# Recognizing a strand edge and its neighboring helices with a nanobody

An exposed strand edge offers backbone hydrogen bonds, but water already satisfies them. A binder must replace that water while fitting the side chains nearby. On the Halobacterial output domain-containing protein, such an edge lies beside helices, in a surface that mixes hydrocarbon with charges of both signs.

Target sequence: MAPSTPRDSDTSPDLLVDIVETLETHGLPSDSYQLHDAVDVEALERLLVSSAGDVEVRFTVEGIQLVVTQDGVDVLLDEPAGSPDH

Starting nanobody (VHH): QLQLVESGGGLVQPGGSLRLSCEASGFTVSLNNMGWYRQAPGKQRELVAFIYVNGVEVYADSVKGRFTISRDNAKNTVYLQMNSLRPEDTAIYYCATSENPDYYPGDDADYWGKGTPVTVSS

Backbone model:
């Protein structure tokens, strides 16, 4: 009755949370976009698992480019090489 | 009728760069998931980079940080920018796509180019 232990091993929703928190840290609150319009997070999670972490995935949400690997979620810094602000 | 033509391959020294092009005819690259694959002698064809219609990009770990996939919709062309090339990158590189909207990285593609050879050697 109490399926108390399907702590369902591992990867669970950490990826979704990591993406949302990363976007919030960069000024994009979760109510300002629809993540499923930019990426299918479940498919992304399965791709990372099935590839044994042998891939890197990049996508953009509202102008913010994300990089996802088995190690986590990062933002690709958009530092234009040709236009330092003086 | 649907055709993919790769170009830009050649002989390059380790550490060098090449840009491969895949020009499509008979379909629109912005409406199809597209992939770059490579096959070295005696090895199975393997994924290098992939781009989904919605712009999600996937890279094999062996090329991440060195290769970049992109597309130019006005030219109906997909590119593979290859930097910091290594001898292990020596292979015939193929562009591929499928009419299946669920085509995913490493899946069997319906359409393949003839390939463009890349040799990285001193």

Nothing here has been assayed: all structures and effects on binding are computed. Numbering is sequential along each chain and follows no antibody convention.

At the start, the binder's CDR2 and adjoining framework run along the target's strand, forming backbone hydrogen bonds with its Asp54, Glu56 and Arg58, while CDR3 reaches target Leu47. Each step edits the template, meaning the best binder design so far.

## 1. E57K and Y59F

Introduced together into CDR2, E57K and Y59F are a predicted setback for binding. Lys57 keeps the backbone hydrogen bond to target Arg58, and Phe59, like the tyrosine, pairs with target Glu56 and rests against Arg58. Reversing a charge near arginine may be costly, but that cannot be separated from losing the hydroxyl. Neither edit is kept.

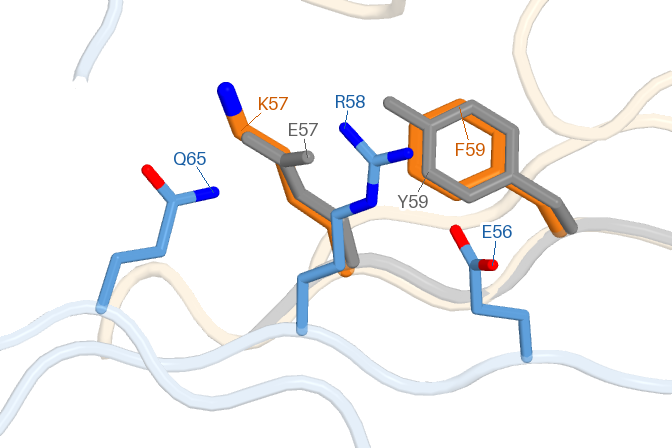
E57K and Y59F near target Glu56, Arg58 and Gln65, with old side chains gray, new ones orange and target residues blue. The close-ups each come from a single predicted structure, whose polar contacts are dashed; the text follows the consensus of the predictions, so the two can differ.

## 2. E57D

The thing to know about E57D is that it weakens the modelled interaction. Both the negative charge and the backbone bond to target Arg58 survive, so the contacts leave the loss unexplained, although aspartate's shorter reach may matter. The template keeps Glu57.

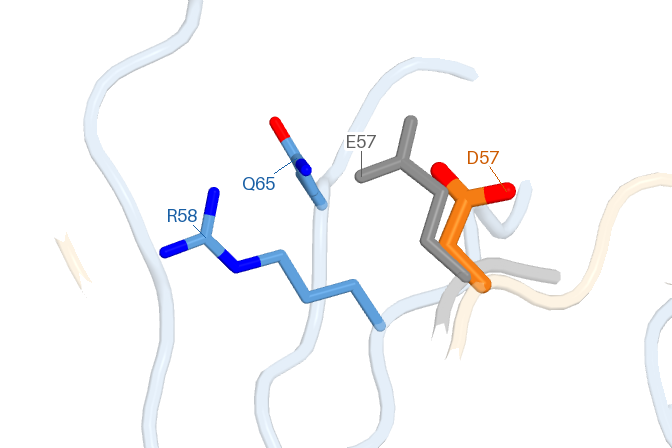
E57D beside target Arg58 and Gln65.

## 3. V56F

V56F, in CDR2, amounts to a large predicted loss for binding. Binder Val56 nestles against target Val39 and Phe59, whereas the phenylalanine variant cannot be placed reliably on the target. The ring plausibly fits poorly where a compact branched group sits, and the edit is dropped.

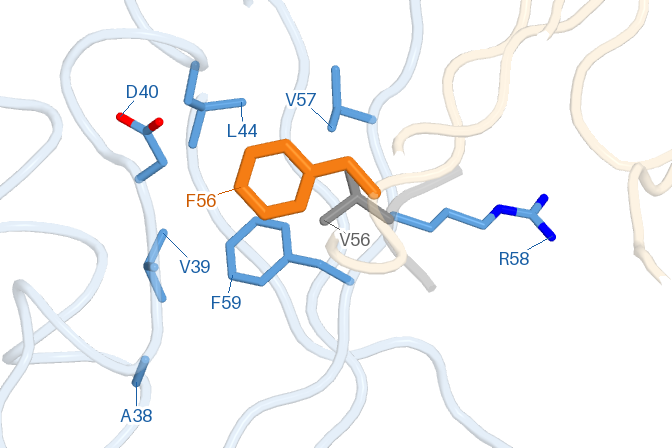
V56F among target residues including Val39, Leu44 and Phe59.

## 4. N54L

N54L is expected to make the binder more potent than the template. In CDR2, Asn54 hydrogen-bonds to the backbone of target Ala38; leucine gives this up and only brushes the target from His36 to Val39. These faint contacts hardly explain the gain, though leucine may shed its water more cheaply than an amide. N54L enters the template.

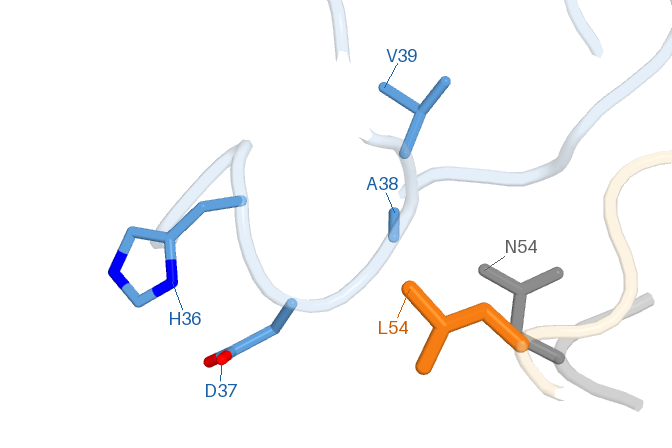
N54L alongside target His36, Asp37, Ala38 and Val39.

## 5. V56Q and Y59R

Computationally, the binder carrying V56Q and Y59R compares very unfavorably with the template. Val56's contacts with target Val39 and Phe59, and Tyr59's with Glu56 and Arg58, give way to an uncertain binding geometry. An amide against hydrocarbon or one arginine facing another could be responsible. Both edits are discarded.

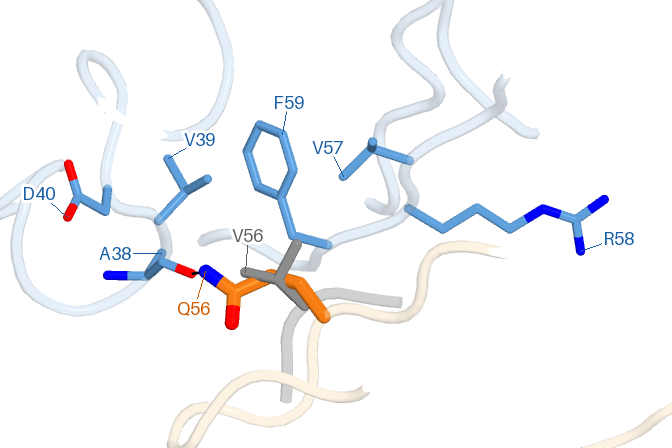
V56Q with target residues including Val39, Val57 and Phe59.

## 6. E57W and Y59R

The variant with E57W and Y59R, set against the template, is predicted to be a far weaker binder. The original residues pair with the backbone of target Arg58 and Glu56, but the variant yields no dependable arrangement. Removing an acid while adding a base near Arg58 may hurt, as may the indole's bulk. The template stands.

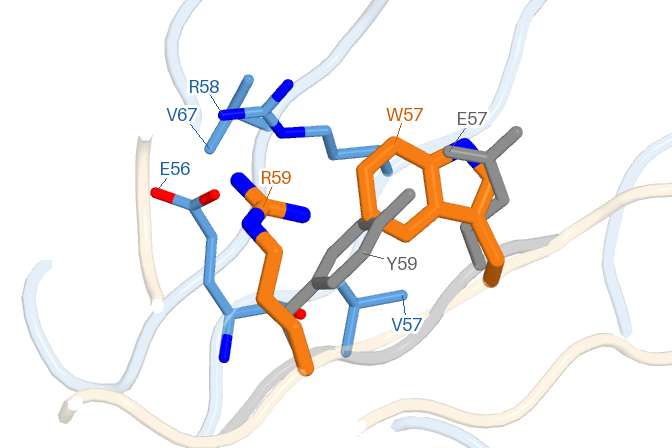
E57W and Y59R, laid onto the earlier design's pose, near target Glu56, Val57, Arg58 and Val67.

## 7. V58L

Introduced into CDR2, V58L is a severe setback for predicted binding. Binder Val58 fits against target Leu47, Val55 and Val57, where helix meets strand; with leucine, the complex is no longer well defined. Both side chains are nonpolar, which suggests a problem of shape. Valine stays.

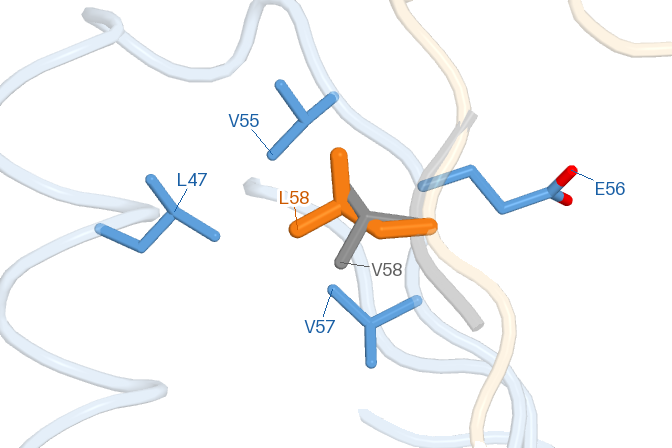
V58L facing target Leu47, Val55 and Val57.

## 8. Y52F and D107E

What matters about Y52F and D107E is that together they strengthen the computed interaction. Tyr52 in CDR2 grazes target Leu47, while Phe52 has no persistent partner, and neither acid at CDR3 position 107 has one. However, binder Leu54 now settles against target Asp37 and Val39. The benefit may be indirect and cannot be assigned to either edit. Both are carried forward.

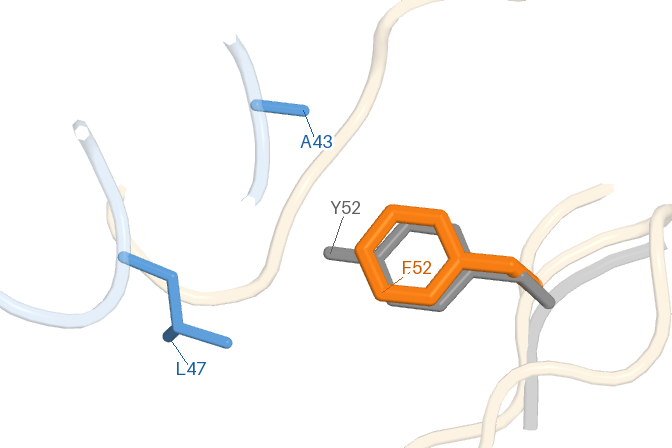
Y52F near target Ala43 and Leu47.

## 9. L54N

The reversion L54N reads as a loss for predicted binding. Leucine lies against target Asp37, Ala38 and Val39, whereas asparagine merely skims Ala38. Elsewhere, binder Tyr104 gains a hydrogen bond to the backbone of target Ala43, and binder Asp61 loses its close approach to the like charge of target Asp54. Leucine's broader contact apparently outweighs both changes, and it remains.

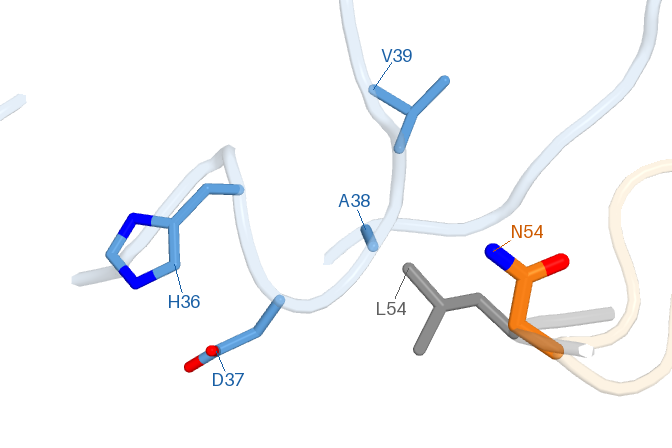
L54N beside target His36, Asp37, Ala38 and Val39.

## 10. D102T

D102T is expected to leave the binder about as potent as the template. Asp102 in CDR3 sits near another acid, target Asp40, while threonine makes no lasting contact. Removing this apparent repulsion brings no clear benefit, perhaps because water already screens it. The edit is not adopted.

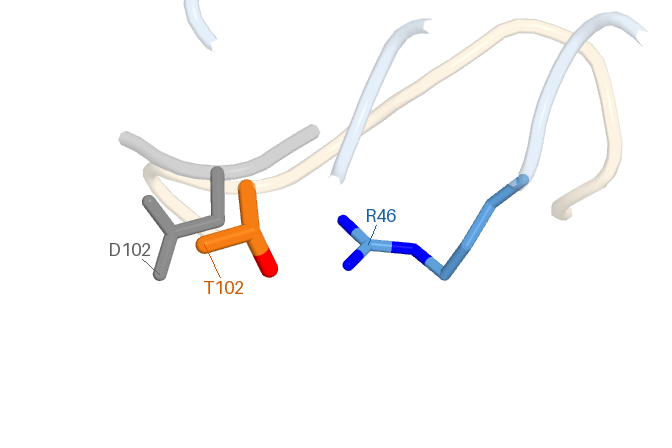
D102T with target Arg46.

## 11. G55Q

In the calculations, the binder carrying G55Q binds comparably to the template. Glycine and glutamine at this CDR2 position both make only glancing contact with target Arg58, so the added side chain probably stays in solvent. The template retains Gly55.

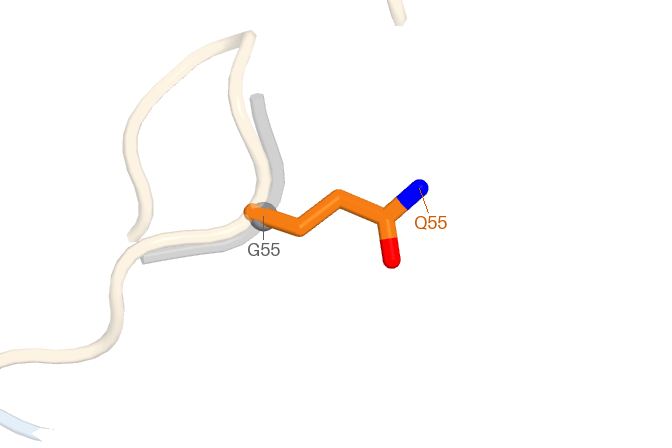
G55Q, with no target residue close enough to be drawn.

## 12. E57W

Set against the template, the E57W variant is a much weaker binder in the model. Tryptophan preserves the backbone bond to target Arg58, so that contact does not account for the loss. Together with steps 1 and 2, the result suggests that glutamate's charge and length both matter near the arginine. Glu57 is kept.

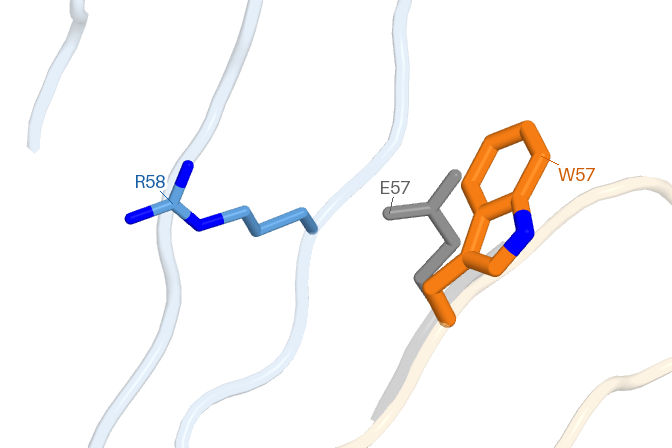
E57W next to target Arg58.

## 13. V58I

Placed in this binder, V58I is a major predicted setback. Isoleucine still meets target Leu47, Val55 and Val57, but binder Leu54 loses its hold on target Asp37 and Val39. One extra carbon may be enough to shift how CDR2 is seated. The edit is rejected.

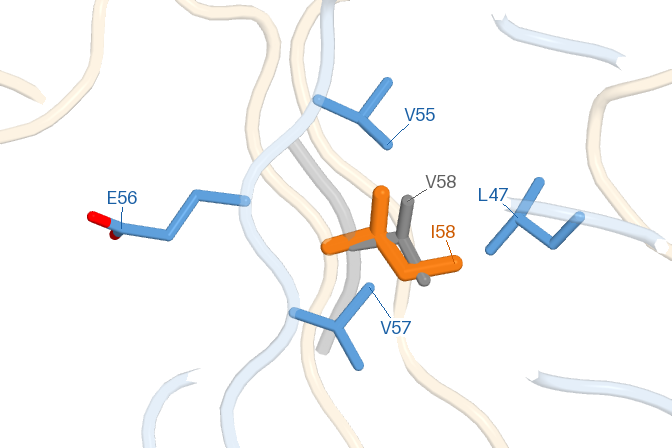
V58I against target Leu47, Val55 and Val57.

## 14. V58A and Y104R

The point about V58A with Y104R is that the pair sharply weakens the modelled interaction. Ala58 scarcely reaches target Leu47, Glu56 and Val57, forfeiting valine's close fit. In CDR3, Tyr104 leans on target Arg46 and Leu47, whereas Arg104 brings a positive charge close to Arg46. A cavity, repulsion or both could explain the loss. Neither edit is retained.

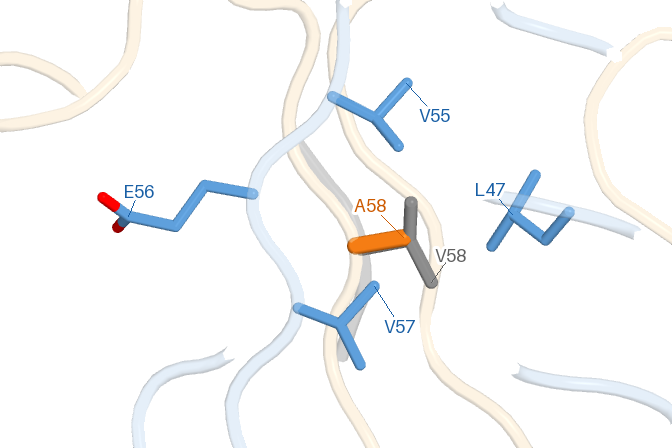
V58A opposite target Leu47, Val55, Glu56 and Val57.

## 15. Y104V

Y104V counts as a gain for predicted binding. Valine keeps tyrosine's contacts with target Arg46 and Leu47 and adds Ala43. Meanwhile, binder Phe52 meets target Leu47, binder Lys64 forms a salt bridge with target Glu56, and binder Asp102 gains a backbone hydrogen bond to target Arg46. A compact, uncharged side chain may let the nanobody sit closer to the helix. Y104V joins the template.

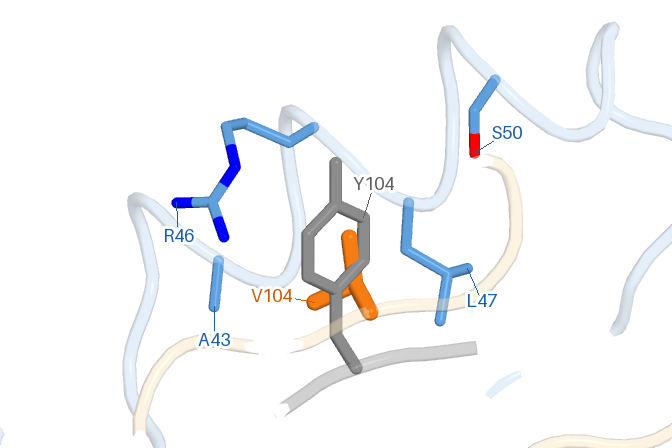
Y104V beside target Ala43, Arg46, Leu47 and Ser50.

## 16. V56Y and G106L

V56Y and G106L are expected to render the binder far less potent than the template. Tyr56 retains contact with target Val39 and Phe59, while Leu106 in CDR3 loses glycine's light touch on target Ser50. Binder Phe52 and Leu54 also loosen from target Leu47 and Ala38, respectively, and binder Pro105 loses its backbone hydrogen bond to Ser50. Added bulk at either position may pry the surfaces apart. Both edits are dropped.

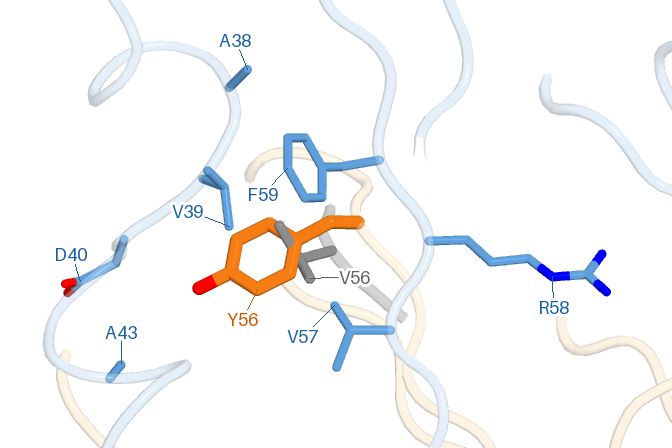
V56Y among target residues including Val39, Ala43 and Phe59.

## What the target asks of a binder

The best design comes from step 15 and carries Y52F, N54L, Y104V and D107E. It is predicted to bind far better than the starting nanobody, and its interface is modelled with confidence.

Final sequence: QLQLVESGGGLVQPGGSLRLSCEASGFTVSLNNMGWYRQAPGKQRELVAFIFVLGVEVYADSVKGRFTISRDNAKNTVYLQMNSLRPEDTAIYYCATSENPDYVPGEDADYWGKGTPVTVSS

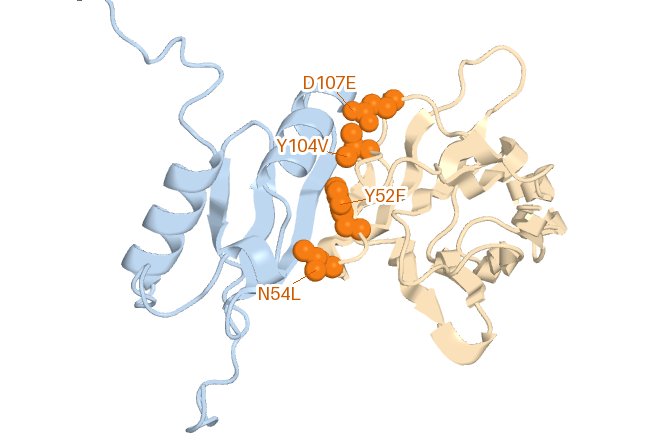
The final complex, with the target pale blue, the binder pale orange and side chains that differ from the start as orange spheres.

The predictions favor a binder that pairs with the strand edge: its Glu57, Tyr59 and Asp61 bond to the backbone of target Arg58, Glu56 and Asp54. Side chains matter even here, since glutamate at binder position 57 outperforms both aspartate and tryptophan. Tyr59 is prudent to keep, though it is never edited alone.

Alongside this pairing, the predictions favor closely fitted hydrocarbon. Binder Val56 meets target Val39 and Phe59, and binder Val58 meets target Leu47, Val55 and Val57. Leucine is preferred to asparagine at binder position 54, and valine to tyrosine at 104, where it covers the helix together with Phe52 and Pro105. Binder Lys64 and Glu107 add salt bridges to target Glu56 and Arg46, whose separate worth is untested. Binder positions 55 and 102 each tolerate the one replacement tried.

The clearest things to avoid are enlarging binder Val56 or Val58 and replacing Glu57. Paired edits also argue, less firmly, against a polar group at 56, a smaller one at 58, and positive charge facing target Arg46 or Arg58.